# Side-chain substitutions in a nanobody directed at a DUF2019 domain

The target is a DUF2019 domain-containing protein from Eubacteriales, of which the sequence may represent a single domain. The site is largely helical and combines aromatic and aliphatic side chains with polar and charged ones.

Target sequence: MEQVQRLIEEFITACMRLQESEEAGDYKTTNLQYDKLKKIRANLRTIGKHAFEEIIPLISNENIYVRYNAAFSIIPIEPEKARNTLNEIANSRGIIAFTSKMTLQEWDNGNLKFD

Starting nanobody: QVQLVESGGGLVQAGDSLRLSCAASGRTFSSYVMGWFRQALGKEREFVAVISTTGSITYYTDSVKGRFTISRDNAKNTVYLQMNSLKPEDTAVYYCARDDLNSPYNFTFDGNYTYWGQGTQVTVSS

Structure prediction before any mutation:
């Protein structure tokens, strides 16, 4: 079983849990899932470029939280794809649409930081 | 050291309006996302509103949408919360907070905010 495939599955699972906790108003659990996503990105970077690039296809996932987090993660390597995906999410509803709008504005302002 | 000082709290009747102010010390106020949180007695601190660095994007918790307006004046290093049609349920200590943009998601979670004011009490009688 490939370690990269396991990390991508964990990424998807964390995003789905993030959606559940955020829609329930459980912001402590929501923050823990964002921290988990940071760890998954770091692990993929440690393996190499090819491993991190396996996030790119997730911008087409059925789940909007998977799409948002994938788009955010790939900004440094696929900025045009990331921007298009974030714009589509920003035109949706709920807190994830607001989050996407904020991400785009802070990116355009040069304030966005990447780990 | 950054300091945030809330003012404008008080005792009001249901249906009244109140405007909270939060004065920030230091330079570069315009570089930070600002939020308002509140904590009622015996409850966890909860998100109220957030405003982008430029003021152009805002978000509100559902219970205050249409009644509360967050705004900012970057020239005065001040963020405001205009509270209209106040209800007894709005009774709480109100805190302003500064998000340093190290975590651009989940602006509604108090754990993303680095600096906090001491709070101002708002009490709404029925």
């Amino acid at each position: 079983m490939e370690q990269v495939q396991r990390l991508i599955e964990e990424f998807i699972t964390a995003c789905m849990r993030l959606q559940e906790s955020e829609e329930a108003g459980d912001y402590k659990t929501t923050n823990l899932q964002y921290d988990k996503l940071k760890k998954i990105r770091a692990n993929l970077r440690t393996i190499g470029k090819h491993a991190f690039e396996e996030i790119i296809p997730l911008i087409s996932n059925e789940n909007i939280y998977v799409r948002y987090n994938a788009a955010f993660s790939i900004i440094p390597i696929e900025p045009e794809k990331a921007r298009n995906t974030l714009n589509e999410i920003a035109n949706s509803r709920g807190i994830i649409a607001f989050t996407s709008k904020m991400t785009l504005q802070e990116w355009d302002n040069g304030n966005l930081k990447f780990d | 050291q950054v300091q945030l000082v809330e003012s404008g709290g008080g005792l009001v009747q249901a249906g009244d309006s109140l405007r909270l102010s939060c004065a920030a010390s230091g330079r570069t106020f315009s570089s930070y996302v600002m939020g308002w949180f509140r904590q009622a007695l015996g409850k966890e601190r909860e998100f109220v509103a957030v405003i982008s660095t430029t003021g152009s994007i805002t978000y509100y918790t559902d219970s205050v949408k249409g009644r509360f307006t967050i705004s900012r004046d970057n020239a005065k290093n001040t963020v405001y919360l205009q509270m209209n049609s106040l209800k007894p349920e709005d009774t709480a200590v109100y805190y302003c907070a500064r998000d340093d943009l190290n975590s651009p998601y989940n602006f509604t979670f108090d754990g993303n905010y680095t600096y906090w004011g001491q709070g101002t009490q708002v009490t709404v009688s029925s």

Residues are numbered sequentially along each chain, without an antibody numbering scheme. The nanobody's CDR2 initially lies against target Phe98, Met102 and Gln105, while CDR3 reaches target Tyr27 and Tyr34. All structures and binding outcomes here come from computation, not measurement. Each mutant is built on and compared with the reference, the best design so far, and its substitutions are retained only if it improves on that design.

## 1. F109Y and N112L

With F109Y and N112L, the binder may well bind the target much as before. In CDR3, Phe109 packs against target Tyr27, Lys28 and Asn31, whereas tyrosine keeps only Asn31. Leu112 loses the asparagine's marginal contact with Asn31. These contacts appear dispensable in this setting.

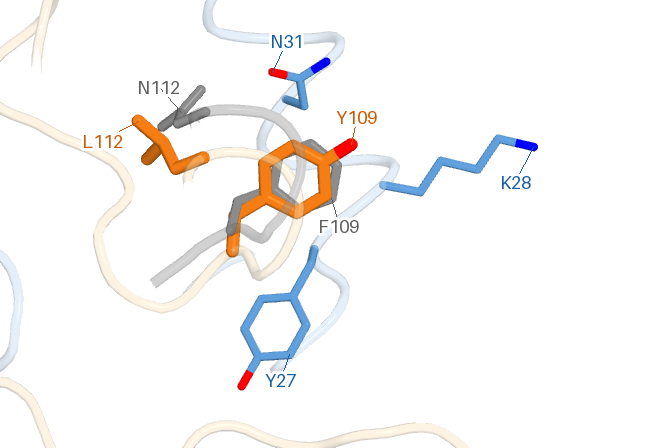
F109Y and N112L near target Tyr27, Lys28 and Asn31, with old side chains gray, new ones orange and target residues blue. In every panel, a dashed line is a polar contact in that particular model; the text follows the consensus of the predictions, so the two can differ.

## 2. I57W, T58I and F107R

Together, I57W, T58I and F107R are expected to lower affinity sharply, and no reliable complex emerges. In the reference, binder Ile57 and Phe107 cover target Phe98 and Met102, while Thr58 only grazes Phe98. Added bulk and charge may both suit this nonpolar patch poorly.

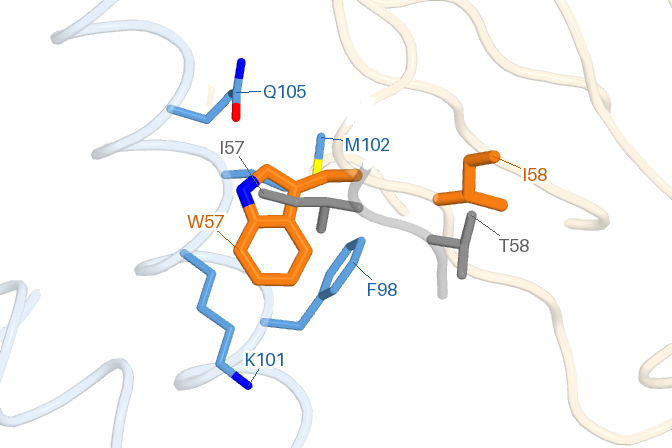
I57W and T58I beside target Phe98, Lys101, Met102 and Gln105.

## 3. I57W and N102R

The I57W/N102R variant performs worse than the reference in prediction. Trp57 retains target Phe98 and Lys101 but loses Met102 and Gln105, despite its size. Arg102, like the asparagine, only brushes target Lys113, now with a like charge. A new salt bridge from binder Glu44 to target Lys28 evidently does not compensate.

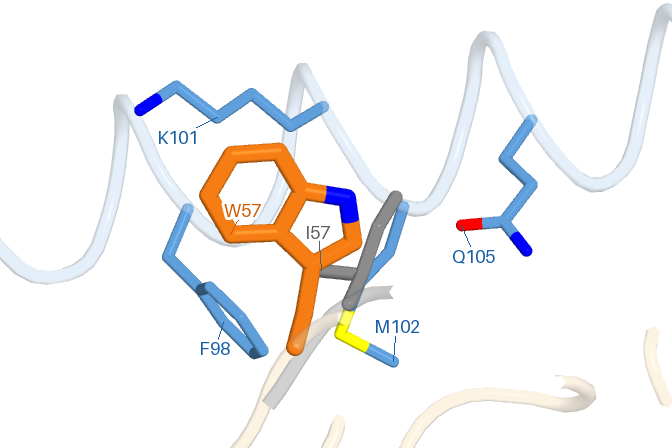
I57W beside target Phe98, Lys101, Met102 and Gln105.

## 4. V50Y and T108M

After V50Y and T108M, predicted binding is essentially unchanged. Binder position 50 moves from target Phe98 to Met102, and position 108 keeps target Tyr27 but loses Ile95. Hydrogen bonds appear elsewhere as some packing disappears, suggesting an even exchange.

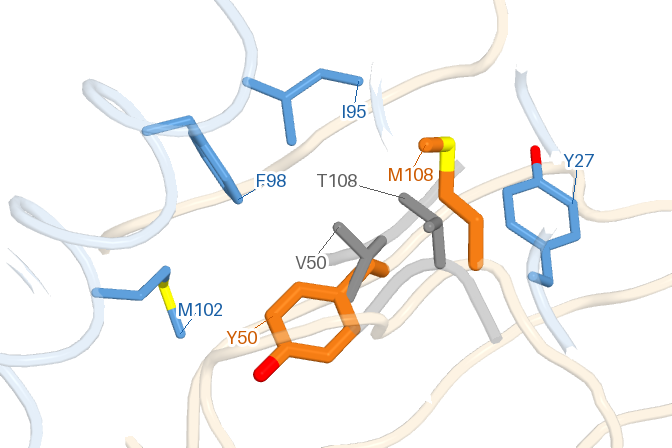
V50Y and T108M with target Tyr27, Ile95, Phe98 and Met102.

## 5. P104L, T108I and N112E

With P104L, T108I and N112E, the binder is predicted to bind more avidly, and this mutant becomes the reference. Leu104 packs against target Glu106, whereas proline met Phe72 and Leu112. Ile108 gives up target Tyr27 but keeps Ile95, a natural partner for an aliphatic side chain. Glu112 grazes target Tyr27 instead of Asn31. Removing proline may let CDR3 settle differently, although no single substitution can be credited.

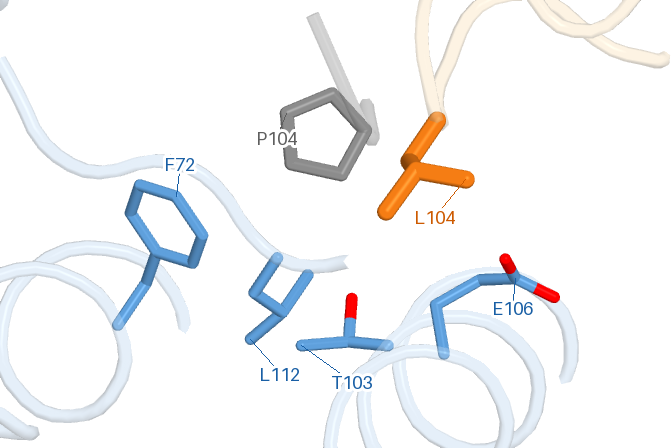
P104L among target Phe72, Thr103, Glu106 and Leu112.

## 6. S52E, Y105G and F109Y

Combining S52E, Y105G and F109Y is expected to reduce affinity greatly. Glu52 hydrogen-bonds to target Gln105, which serine hardly reached, but the binder shifts. Gly105 has no ring to lay against target Tyr34, and Tyr109 loses the phenylalanine's packing on target Glu22, Gly25 and Tyr27. The lost aromatic contacts plausibly outweigh the new bond.

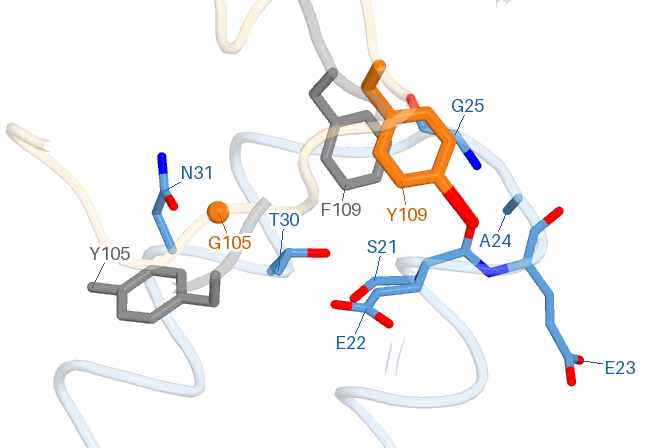
Y105G and F109Y with target Ser21 through Gly25, Thr30 and Asn31.

## 7. S52F and Y59F

The S52F/Y59F variant falls below the reference in modelled binding. Phe52 packs on target Met102, Gln105 and Glu106, and Phe59 preserves the tyrosine's contacts with target Gly94, Ile95 and Phe98. However, binder Leu104 loses target Glu106 and binder Phe109 loses Glu22, so the ring at 52 may displace other contacts.

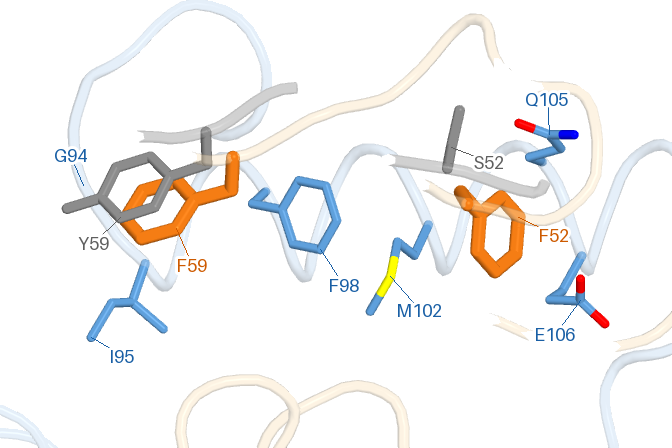
S52F and Y59F with target Gly94, Ile95, Phe98, Met102, Gln105 and Glu106.

## 8. L104W, I108F and G111L

After L104W, I108F and G111L, predicted binding is much reduced, with no dependable pose. All three enlarge CDR3 residues already in contact: Leu104 with target Glu106, Ile108 with Ile95, and Gly111, through a backbone hydrogen bond, with Tyr27. Crowding is a reasonable inference.

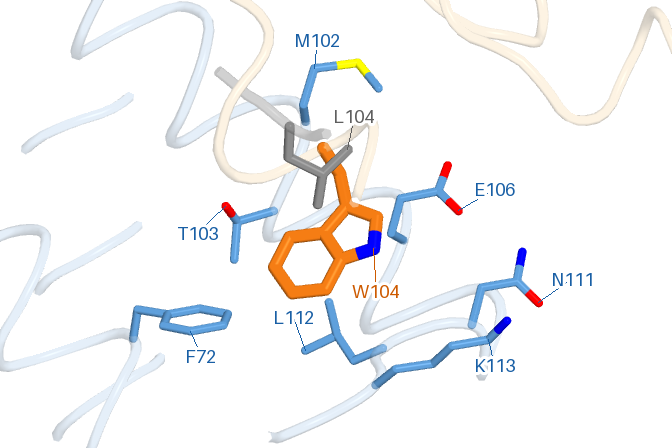
L104W near target Phe72, Met102, Thr103, Glu106 and Leu112.

## 9. S103R

With S103R, the binder may well bind the target more tightly, and the substitution enters the reference. Serine at this CDR3 position makes no stable contact, whereas arginine hydrogen-bonds to target Tyr27. Its long side chain, tipped with hydrogen-bond donors, probably bridges a gap that serine cannot.

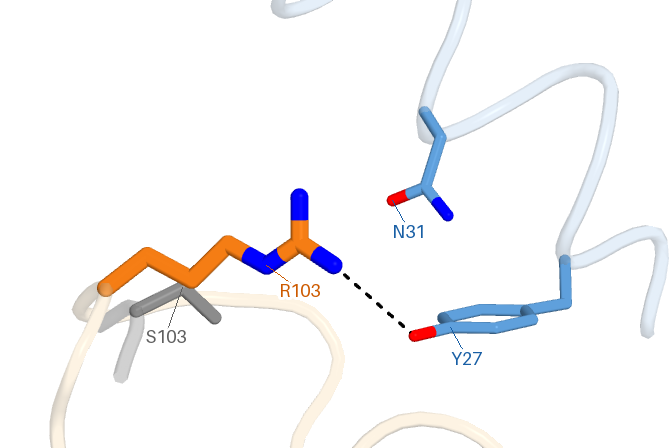
S103R with target Tyr27 and Asn31.

## 10. S52Y, I57D and Y105E

S52Y, I57D and Y105E together are expected to weaken affinity severely, and the complex cannot be placed with confidence. Carboxylates replace binder Ile57, against target Phe98, Lys101 and Gln105, and binder Tyr105, against Tyr34. Burying these charges is probably costly, while Tyr52 adds bulk where serine meets target Met102.

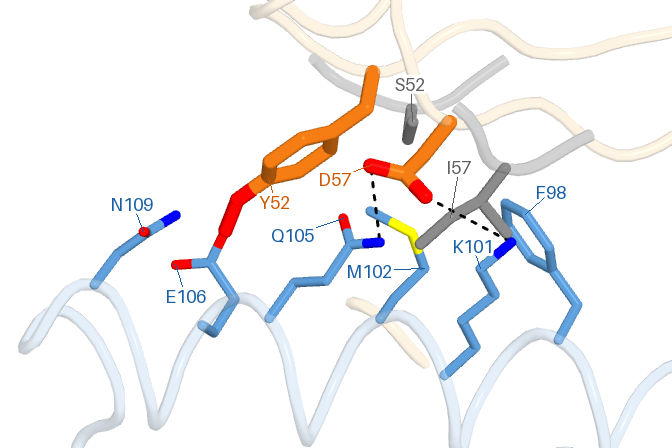
S52Y and I57D near target Phe98, Lys101, Met102, Gln105 and Glu106.

## 11. L101N and N106G

The L101N/N106G variant outperforms the reference in prediction and replaces it. Asn101 gives up the leucine's packing on target Met102 and only skims Tyr27. Gly106 surrenders packing on target Tyr27 and Thr30 and a hydrogen bond to Asn31, merely grazing Glu22. Binder Leu104 gains target Thr103, but the contacts hardly explain the improvement. Glycine may permit a more favorable loop conformation.

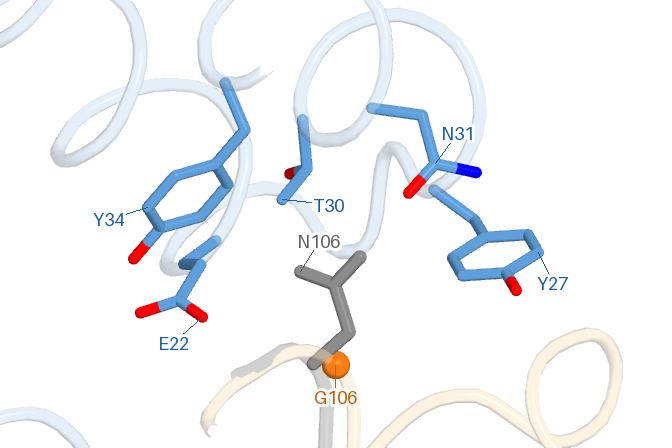
N106G with target Glu22, Tyr27, Thr30, Asn31 and Tyr34.

## 12. V50M and F109W

Following V50M and F109W, predicted binding drops steeply and no convincing pose remains. Binder Val50 rests on target Phe98, and Phe109 now fits against target Glu22, Gly25, Asp26, Tyr27 and Thr30. Tryptophan may overfill that niche, although Met50 could contribute.

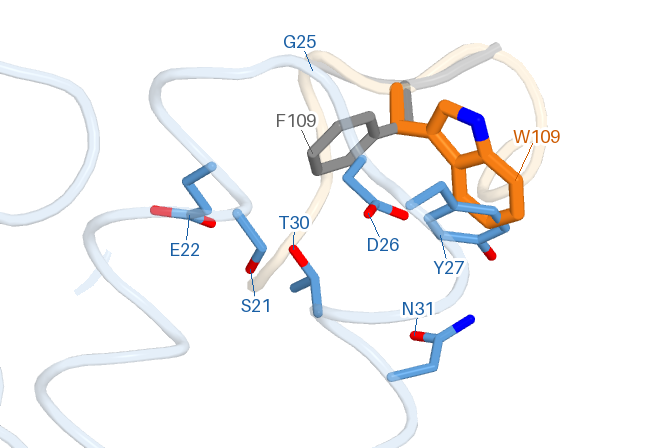
F109W, overlaid on the reference pose, near target Glu22, Gly25, Asp26, Tyr27 and Thr30.

## 13. N102D

With N102D, the binder is likely to bind less avidly according to the prediction. Both asparagine and aspartate make only glancing contact with target Lys113, and the opposite charges form no salt bridge. The contacts leave the decline unexplained.

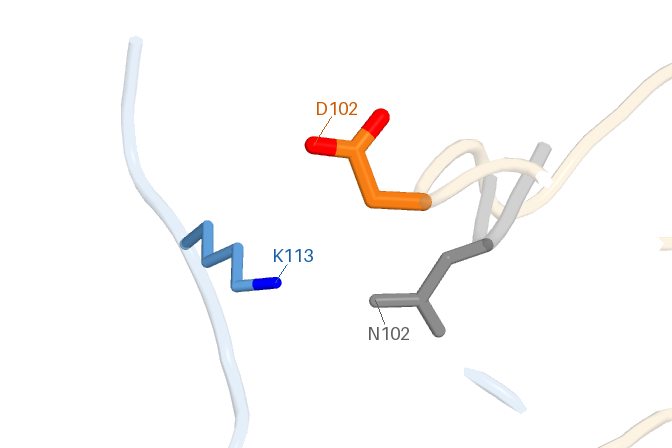
N102D near target Lys113.

## 14. Y59W

Y59W is expected to lower affinity for the target. At this CDR2 position, tryptophan meets the same target residues as tyrosine: Gly94, Ile95 and Phe98. The larger ring finds no new partner and may fit the surface less well.

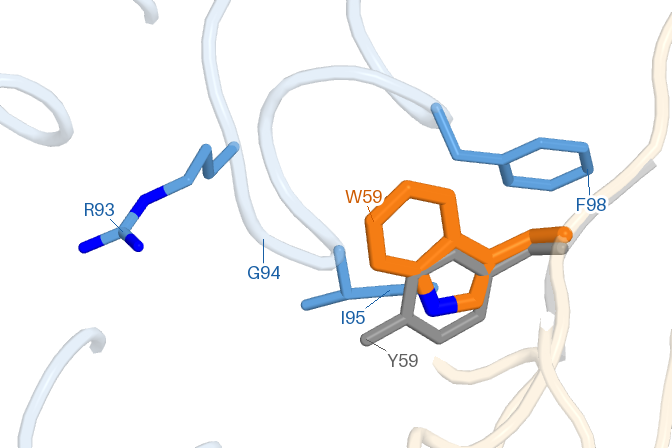
Y59W against target Arg93, Gly94, Ile95 and Phe98.

## 15. V50Y and R103Y

The V50Y/R103Y variant is predicted to perform far worse than the reference, and its pose is unresolved. Binder Val50, on target Phe98, is enlarged, and Arg103, now hydrogen-bonded to target Tyr27 and Asn31, is removed. Because Tyr50 was tolerated in mutant 4, the arginine's loss is the likelier cause, though the backgrounds differ.

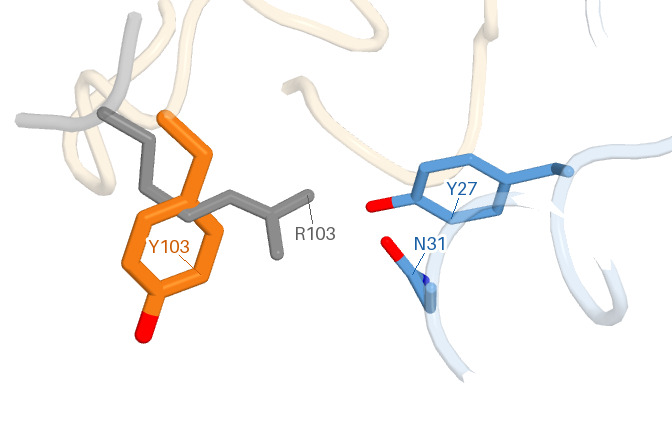
R103Y, overlaid on the reference pose, with target Tyr27 and Asn31.

## 16. S52I

After S52I, binding is tentatively predicted to be reduced. Isoleucine adds target Phe98 to the serine's contact with Met102, but binder Ile57 loses Met102, even as binder Phe107 gains it. A branched side chain here may crowd its CDR2 neighbor.

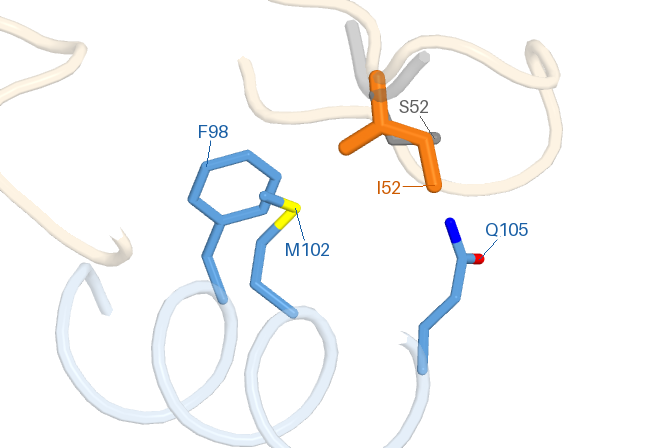
S52I with target Phe98, Met102 and Gln105.

## 17. L104V

With L104V, the binder may well bind about as before, so leucine stays. Valine keeps target Met102 and Thr103 and adds Glu106, but lacks the backbone hydrogen bond to Thr99. Either aliphatic residue seems adequate on this helix face.

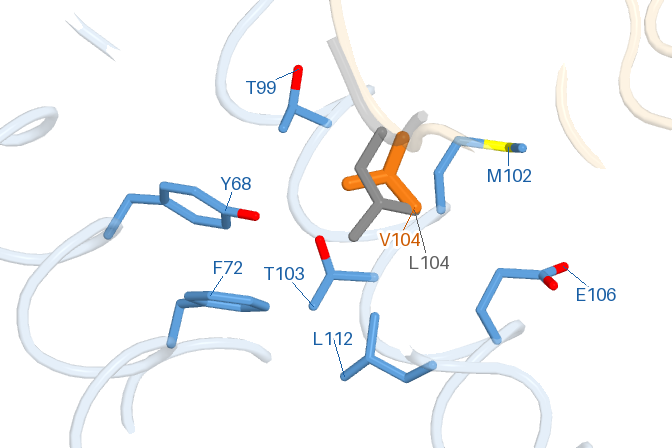
L104V near target Thr99, Met102, Thr103 and Glu106.

## 18. Y59W, Y105W and F109I

Y59W, Y105W and F109I are jointly expected to lower affinity. Trp59 keeps the tyrosine's partners, and Trp105 adds target Thr30 to Tyr34. Ile109 loses target Asp26 and Thr30, and binder Gly111 loses its hydrogen bond to target Tyr27. Y59W is unfavorable alone, so the other two substitutions cannot be judged separately.

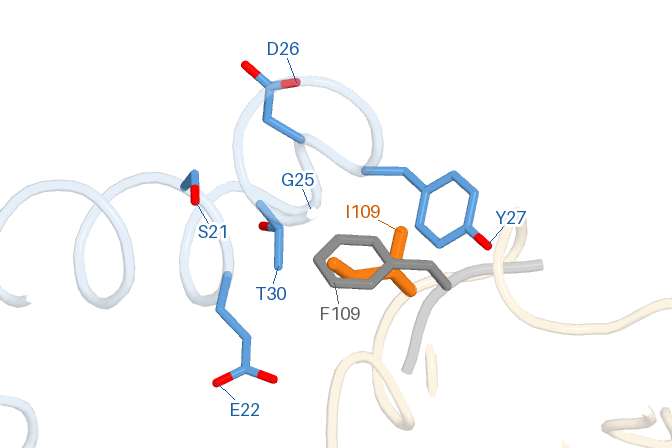
F109I with target Ser21, Glu22, Gly25, Asp26, Tyr27 and Thr30.

## The resulting design and the target's preferences

The best design is mutant 11, carrying L101N, S103R, P104L, N106G, T108I and N112E, all in CDR3. Its predicted binding is far better than that of the starting nanobody, and its interface is modelled with moderate confidence.

Final sequence: QVQLVESGGGLVQAGDSLRLSCAASGRTFSSYVMGWFRQALGKEREFVAVISTTGSITYYTDSVKGRFTISRDNAKNTVYLQMNSLKPEDTAVYYCARDDNNRLYGFIFDGEYTYWGQGTQVTVSS

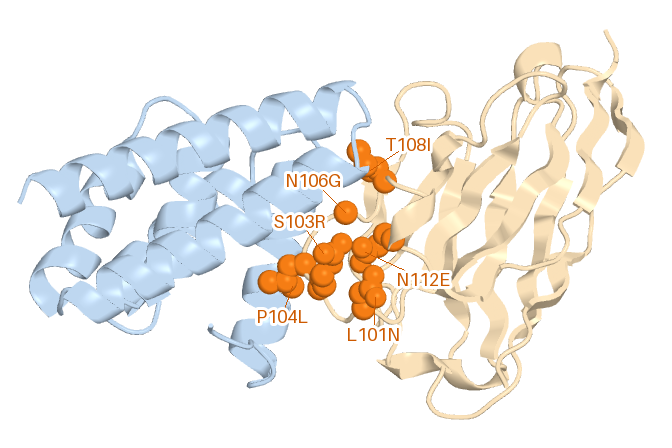
The final complex, with the target pale blue, the binder pale orange and substituted side chains as orange spheres.

The predictions favor nonpolar coverage of target Ile95, Phe98 and Met102 by binder Val50, Ile57, Tyr59, Phe107 and Ile108, with leucine or valine at 104 and a small serine at 52. Around target Tyr27 they favor hydrogen bonding, most clearly from binder Arg103, whose benefit is seen in isolation, accompanied by Glu112 and the Gly111 backbone. Binder Phe109 lies beside these bonds, and Tyr105 covers target Tyr34. Asn101 and Gly106 are favored as a pair.

The predictions disfavor Ile52, Trp59 and Asp102 in the binder individually. On the weaker evidence of combined substitutions, they also argue against charges at 57, 105 or 107, tryptophan at 57, 104 or 109, and removal of Arg103.